# Side-chain replacements in a minibinder against a DUF4286 family protein

A methionine on a loop stands out at this site on a bacterial DUF4286 family protein, because separate helices of the starting 67-residue minibinder converge on it. All structures and binding effects described here come from computation, not measurement.

Target sequence: MAKYAFIVLTNPVEGKESEYNDWYNRQHIPDVLNVPGFVSAQRFRLADTQMNRDENRAHKYLAIYEIETDDLAGTLKELRARAGTAEIVPSDAIDMKKVATHIFTPVAEKVLASAVSRPRRVA

Starting binder: MSPWDAFKLRTEEIVAENPGLSDEELVKLAKELLENDPQFRPHYDTWIFQALLIVKKQKEKLRKANQ

The predicted pose of the binder on its target:
């Protein structure tokens, strides 16, 4: 099976951030993970600290899904078929004007810091 | 008007123009709108998630207008 990272950048509707996070965490994530081929999800909020002051801050929230499938097109077709139905329940707390998505394939295995050789710190 | 507002408005018009169609049939028309309109097609994969909500909210709005 091939692996993919599905990156979703979103925002709450102004004044509905609590409702948006509740819906996203309790309803949306489980609904999406019910699609065959979706194997995990984690959500993140944009941190106050960034590498550069002028970094793009257009999106306050990130969802990262892992997908494992032999047929990405078929997996996405099933997601689209469930989208906008009771199988993936919508919310009006998500701002649809600035949604960004990307799908990536890995170019290397995950590397843990514990697996790399590095100089010991000398205090 | 943003492209999202235009899509929402056009979907609401489809609902009003087809009072005898089920939610499922109306959602199908909204998905066809996303597939076929060059203005909306780039957003197909994100905006389809909201189709049922737009349909249900518009039906409720039209129902209240008839009371």

The binder's third helix supplies most of the interface, lying mainly against target loops between Ala83 and Val99. Every replacement is in the binder, and each mutant is built from, and compared with, the best design so far.

## W47F

Problem: Binder Trp47, in helix 3, rests on target Met96 and hydrogen-bonds to its backbone. Would W47F be predicted to strengthen the binder's grip?

Solution: Yes, predicted binding strengthens, and W47F is carried forward. Phe47 only grazes Met96. Binder Asp5 gains a salt bridge with target Lys97, while binder Lys31 loses its hydrogen bond to target Ala83. The smaller ring may let the binder settle differently.

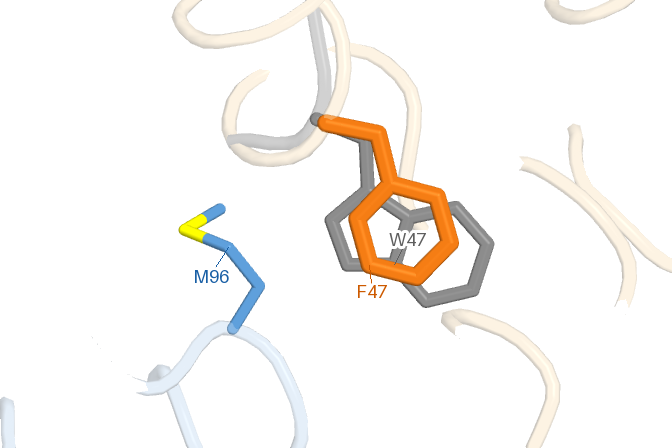
W47F beside target Met96, with the old side chain gray, the new one orange and target residues blue. These views use one predicted model apiece and draw its polar contacts as dashes; the description keeps to bonds found in a majority of the models.

## Y44F

Problem: Binder Tyr44, in helix 3, leans on target Arg80. After Y44F, is the binder expected to bind more or less avidly?

Solution: Apparently neither; predicted binding looks unchanged, so Tyr44 stays. Phe44 also leans on Arg80, suggesting that the hydroxyl adds little here.

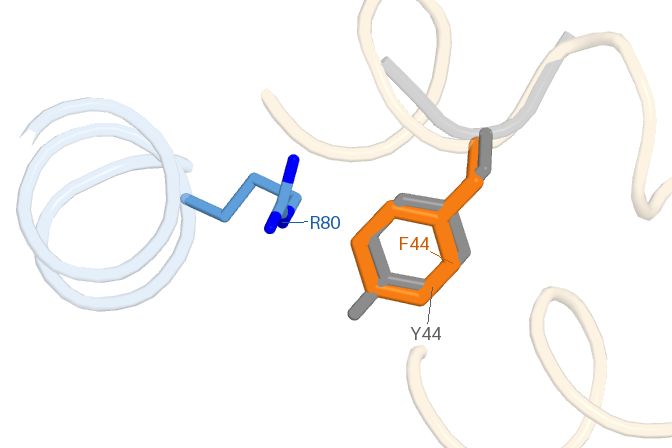
Y44F beside target Arg80.

## K31W and I48T

Problem: Binder Lys31, in helix 2, brushes target Arg80, Ala81 and Ala83. Binder Ile48, in helix 3, contacts Ala83 and shares a backbone hydrogen bond with target Gly84. Do K31W and I48T hurt predicted binding?

Solution: Yes, badly, and both are dropped. The mutant has no reliably modelled position on the target. A bulky ring at 31 or a smaller, more polar residue at 48 could be responsible.

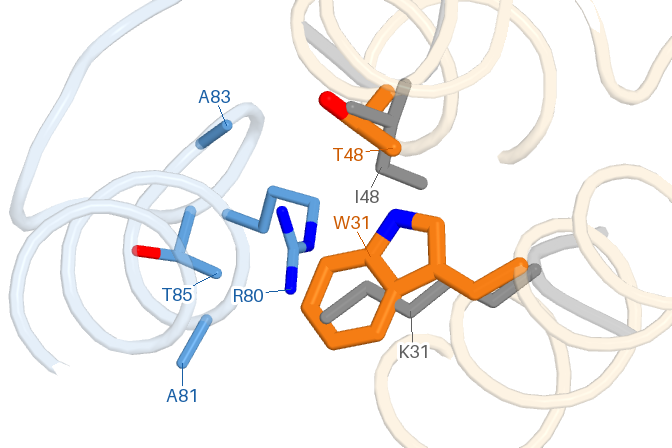
K31W and I48T with target Arg80, Ala81, Ala83 and Thr85.

## S2A and Q50M

Problem: Binder Ser2, in the opening loop, grazes target Lys97. Binder Gln50, in helix 3, hydrogen-bonds to the backbone of target Ser91 and touches target Met96. With S2A and Q50M, does predicted binding go up, go down or stay flat?

Solution: Down, so neither is kept. Ala2 has no lasting target contact. Met50 touches Ser91 and Met96 without the hydrogen bond, a plausible cost, though the replacements are not separated.

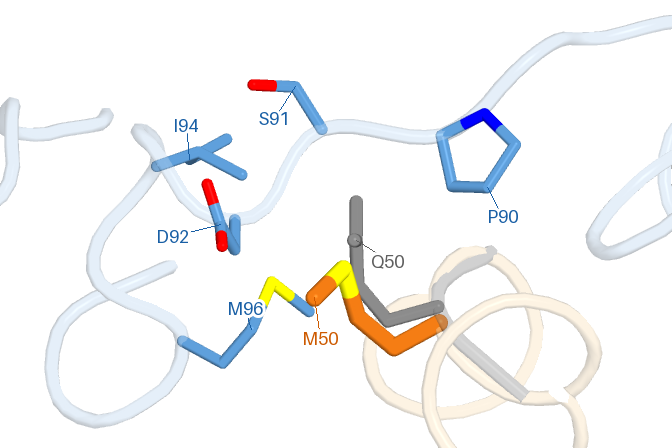
Q50M with target Pro90, Ser91, Asp92, Ile94 and Met96.

## A51F

Problem: Binder Ala51, in helix 3, makes no persistent contact with the target. Would A51F tighten the modelled grip?

Solution: No, the predicted grip is far weaker, and Ala51 stays. Phe51 makes no persistent contact either, so the contacts leave this loss unexplained.

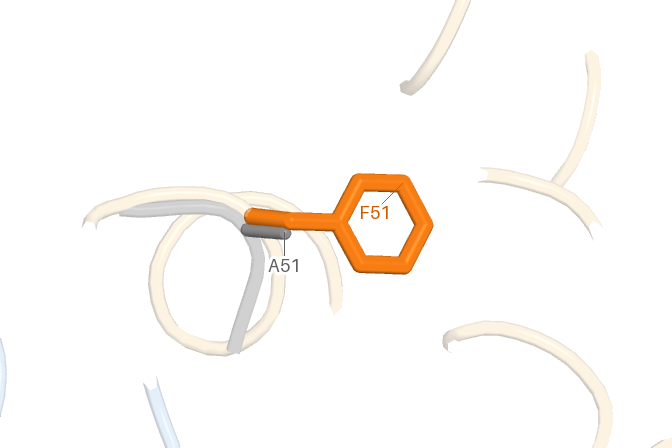
A51F, with no target residue near enough to draw.

## Q50L

Problem: Binder Gln50 touches target Met96 and bonds to the backbone of target Ser91. After Q50L, is binding predicted to be more or less avid?

Solution: Less avid, it seems, and Gln50 stays. Leu50 nestles against target Pro90, Ile94 and Met96, while binder Ile48 loses its hold on target Ala83 and Gly84. Nonpolar contact apparently cannot make up for the amide's hydrogen bond.

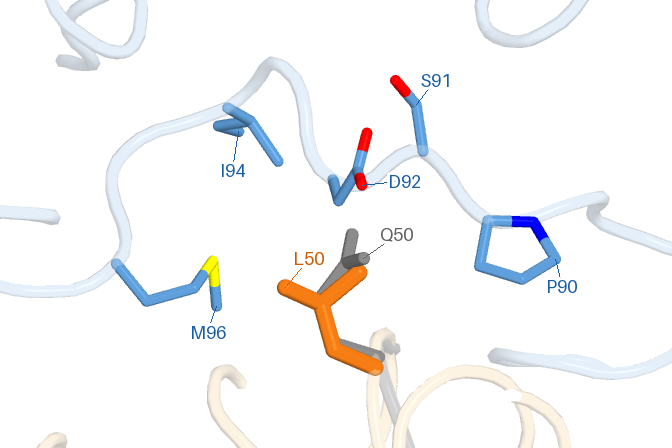
Q50L with target Pro90, Ser91, Asp92, Ile94 and Met96.

## Q50W

Problem: Binder Gln50 reaches target Ser91 and Met96 with a slender, flexible side chain. Does Q50W hurt computed binding?

Solution: Yes, computed binding suffers severely, and the mutant is discarded. No dependable binding arrangement emerges. The rigid indole is probably too large to fit where the amide meets the loop.

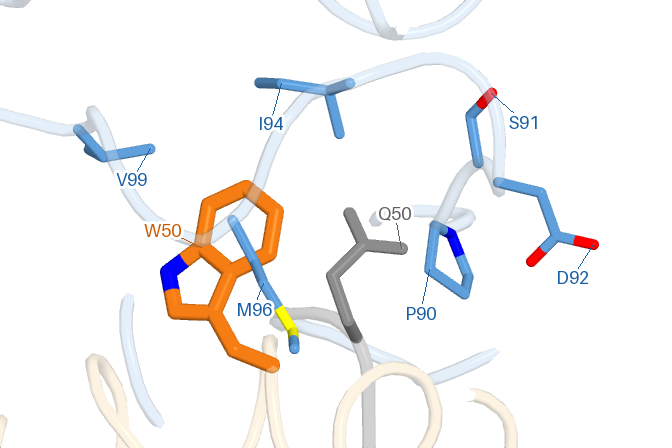
Q50W with target Pro90, Ser91, Asp92, Ile94, Met96 and Val99.

## V27T and I48M

Problem: Binder Val27, in helix 2, lies against target Gly84. Binder Ile48 touches target Ala83 and bonds to Gly84, backbone to backbone. Up, down or flat: how do V27T and I48M affect predicted binding?

Solution: Far down, and both are dropped. Thr27 loses regular contact with the target. Met48 touches target Arg80 and Ala83, but the backbone bond disappears. Either replacement could loosen the fit around Gly84.

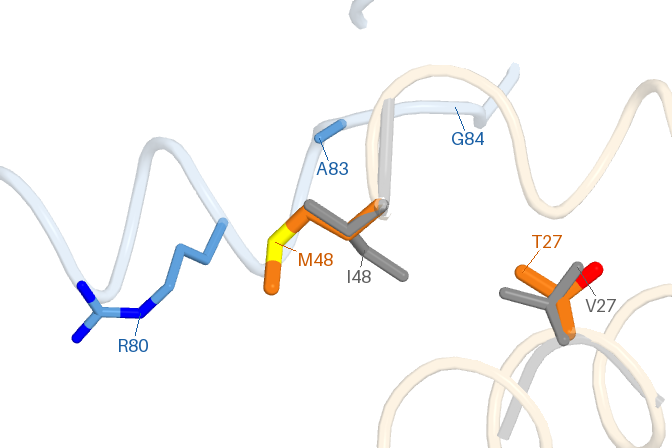
V27T and I48M with target Arg80, Ala83 and Gly84.

## I48V and L52E

Problem: Binder Ile48 meets target Ala83 and Gly84, while binder Leu52, a helical turn later, covers target Gly84 and Thr85. Would I48V and L52E strengthen the predicted grip?

Solution: No, it is predicted to weaken greatly, and neither is kept. The binder's placement becomes uncertain. Valine offers less nonpolar surface, and glutamate may put a charge where water is scarce; their shares of the loss are unknown.

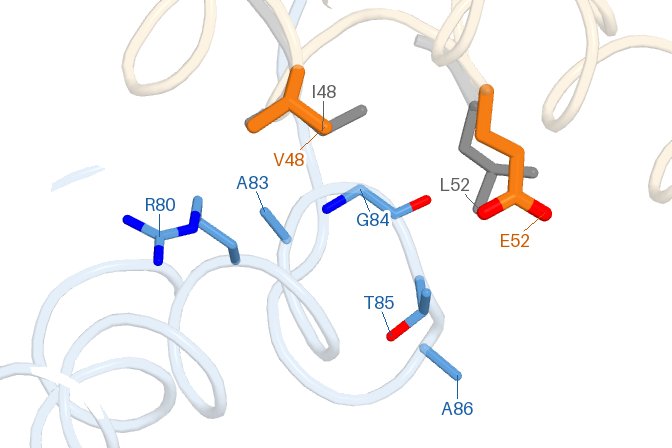
I48V and L52E with target Arg80, Ala83, Gly84, Thr85 and Ala86.

## D5G and L53V

Problem: Binder Asp5, in helix 1, forms a salt bridge with target Lys97. Binder Leu53, in helix 3, lies across target Pro90, Ser91 and Asp92. After D5G and L53V, is the binder expected to bind more or less avidly?

Solution: Much less avidly, by prediction, so both are dropped. The modelled complex is too uncertain to read. Glycine removes the charge and valine shortens the reach; both also suit helices less well, so either may contribute.

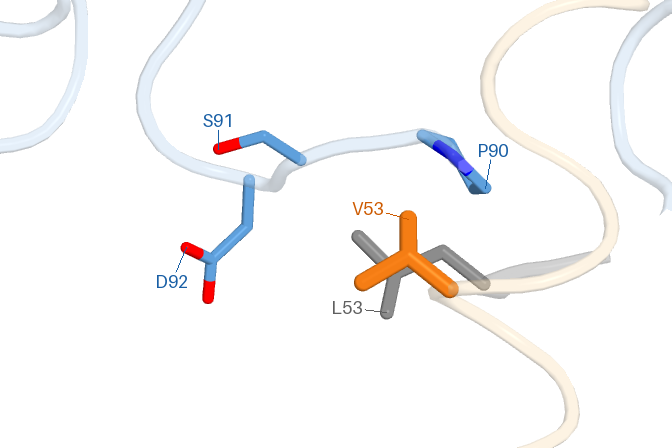
L53V with target Pro90, Ser91 and Asp92.

## F47Y and L53Q

Problem: Binder Phe47 skims target Met96, and binder Leu53 spans target Pro90 through Asp92. Do F47Y and L53Q hurt predicted binding?

Solution: Yes, and neither is carried forward. Tyr47 still skims Met96, while Gln53 retains only Pro90. Reduced coverage of that loop may matter, although the added hydroxyl at 47 could too.

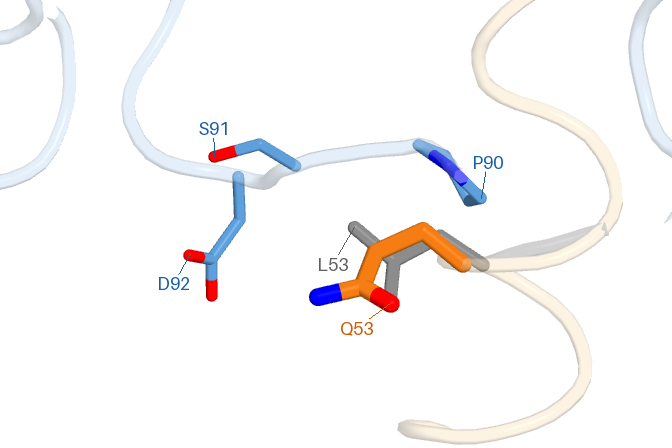
L53Q with target Pro90, Ser91 and Asp92.

## K57R

Problem: Binder Lys57, further along helix 3, forms a salt bridge with target Asp92. Does K57R move computed binding up or down, or leave it flat?

Solution: Down, so Lys57 stays. Arg57 forms the same salt bridge, and the contacts offer no explanation for the difference.

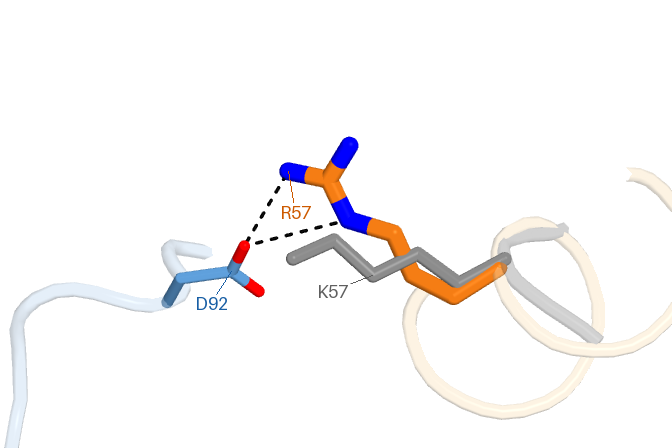
K57R beside target Asp92.

## F49L and Q50Y

Problem: Binder Phe49, in helix 3, sits among target His28, Leu79, Ala83 and Ile88. Its neighbor Gln50 engages target Ser91 and Met96. Would F49L and Q50Y improve the modelled grip?

Solution: No, the predicted grip is much weaker, and both are discarded. No trustworthy complex results. Leucine may underfill the space at 49, while tyrosine may crowd position 50, as tryptophan seems to.

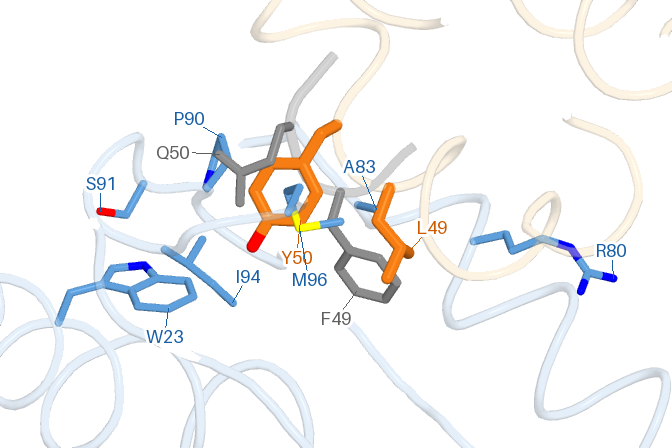
F49L and Q50Y with target Trp23, Arg80, Ala83, Pro90, Ser91, Ile94 and Met96.

## F49E

Problem: The ring of binder Phe49 contacts target His28, Leu79, Ala83 and Ile88. After F49E, is binding predicted to be more or less avid?

Solution: Far less avid, it seems, and Phe49 stays. The binder cannot be placed with confidence. This mostly nonpolar patch probably offers a carboxylate little in return for shedding its water.

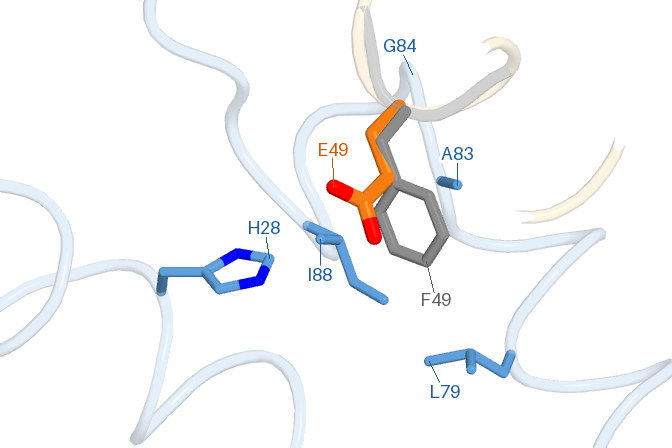
F49E with target His28, Leu79, Ala83, Gly84 and Ile88.

## F47L

Problem: Binder Phe47 makes only glancing contact with target Met96. Does F47L hurt predicted binding?

Solution: Yes, and Phe47 stays. Leu47 also just grazes Met96. Binder Lys31 gains hydrogen bonds to the backbone of target Ala81 and Ala83, and binder Lys57 presses closer to target Asp92. These gains do not explain the decline; phenylalanine's size and shape may simply fit better.

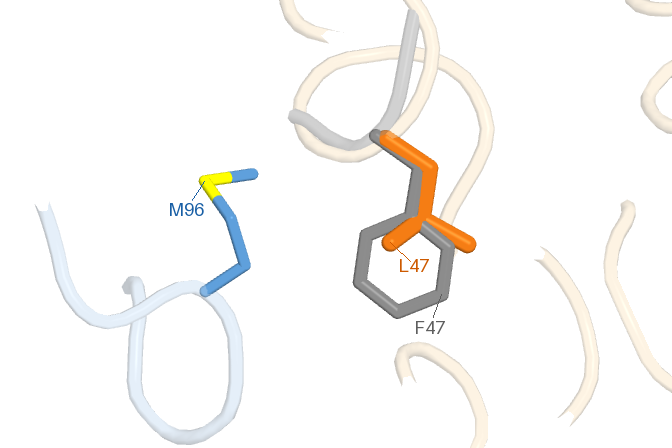
F47L beside target Met96.

## L53Q

Problem: Binder Leu53 covers target Pro90, Ser91 and Asp92. Up, down or flat: how does L53Q alone affect predicted binding?

Solution: Down, so Leu53 stays. Gln53 touches the same residues, but binder Ile48 loses its backbone bond to target Gly84. A nonpolar side chain probably seats the helix better. L53Q could therefore account for the earlier decline with F47Y, leaving tyrosine's own effect unresolved.

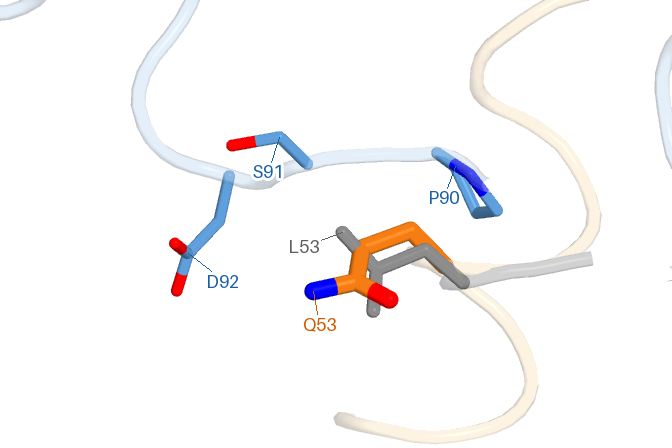
L53Q with target Pro90, Ser91 and Asp92.

## Y44F and A51F

Problem: Binder Tyr44 rests on target Arg80, and binder Ala51 has no lasting target contact. Would Y44F and A51F together strengthen the predicted grip?

Solution: Yes, predicted binding strengthens greatly, and both join W47F in the best design so far. Phe44 no longer holds Arg80, and Phe51 just brushes target Gly84. Binder Lys31 gains hydrogen bonds to the backbone of target Ala81 and Ala83, and binder Phe47 settles onto target Met96, although binder Leu52 loses some contact with Gly84.

Separately, Y44F is neutral and A51F strongly unfavorable in the predictions, so the gain belongs to the pair. The rings may adjust the binder's own packing and thereby reposition other side chains.

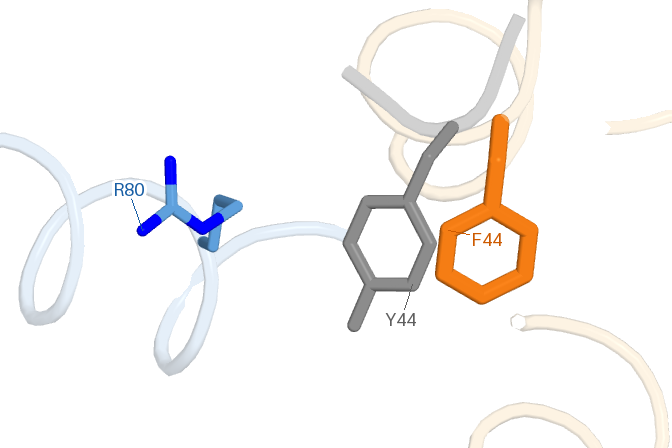
Y44F beside target Arg80.

## K31I

Problem: Binder Lys31 now hydrogen-bonds to the backbone of target Arg80, Ala81 and Ala83. After K31I, is the binder expected to bind more or less avidly?

Solution: Much less avidly, by prediction, and Lys31 stays. Ile31 has no sustained target contact. Binder Phe44 regains Arg80, but binder Phe47 slips off target Met96 and binder Ile48 loses target Ala83 and Gly84. Lysine's amino group likely anchors the binder to carbonyls at the end of a target helix, which isoleucine cannot do.

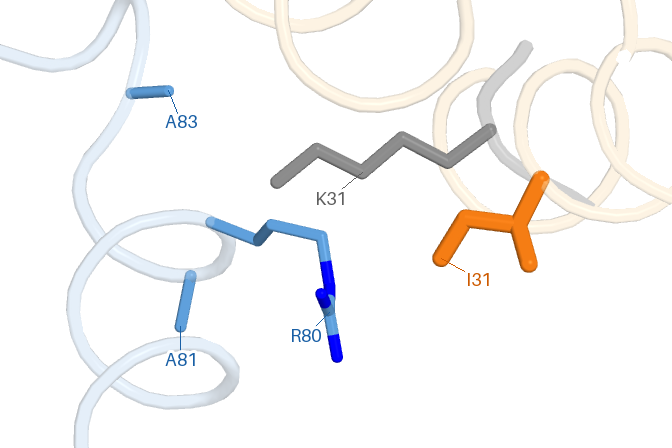
K31I with target Arg80, Ala81 and Ala83.

## S2L and F47N

Problem: Binder Ser2 lightly touches target Lys97, and binder Phe47 now sits against target Met96. Do S2L and F47N hurt computed binding?

Solution: Yes, severely, and both are dropped. Neither new residue keeps a stable target contact, the binder shifts position, and its Asp5 loses the salt bridge to Lys97. Losing the ring beside Met96 is a plausible cause, but S2L may contribute.

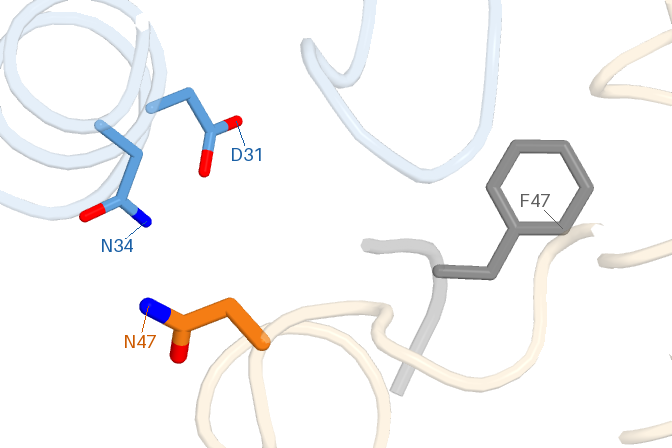
F47N with target Asp31 and Asn34, the old binder superimposed on the new pose.

## What this target wants from a binder

The best design overall carries Y44F, W47F and A51F. Its interface is modelled with confidence, and its predicted binding is far better than that of the starting binder.

Final binder: MSPWDAFKLRTEEIVAENPGLSDEELVKLAKELLENDPQFRPHFDTFIFQFLLIVKKQKEKLRKANQ

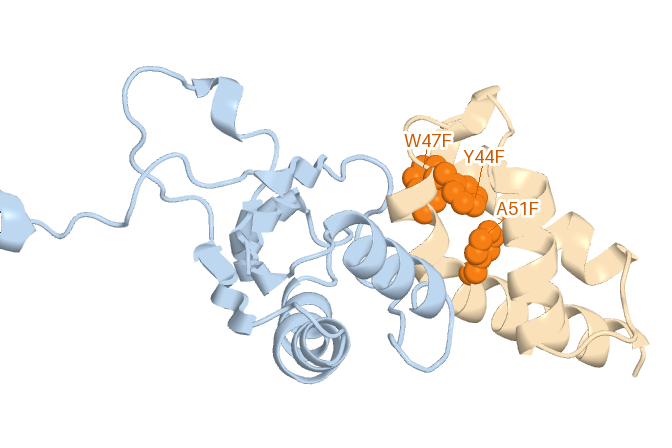
The whole final complex, with the target pale blue, the binder pale orange and side chains that differ from the start as orange spheres.

The predictions favor a largely nonpolar face on binder helix 3. Phe49 occupies the patch formed by target His28, Leu79, Ala83 and Ile88, and Leu53 covers target Pro90 through Asp92. Beside target Met96, phenylalanine at 47 does better than tryptophan or leucine. Ile48 and Leu52 line the target loop around Gly84, though both are varied only in paired mutants. Phenylalanines at 44 and 51 are favored as a pair, despite little direct contact.

The favored polar residues have specific partners. Binder Lys31 and Gln50 bond to the target backbone, at Arg80, Ala81 and Ala83 and at Ser91 respectively. Binder Asp5 pairs with target Lys97, and binder Lys57 with target Asp92. Binder Trp4, Asp45 and Thr46 also contact the target but remain untested.

The predictions disfavor a negative charge at binder position 49, leucine or a bulky ring at 50, isoleucine at 31, glutamine at 53, arginine at 57, and Phe51 while Tyr44 remains.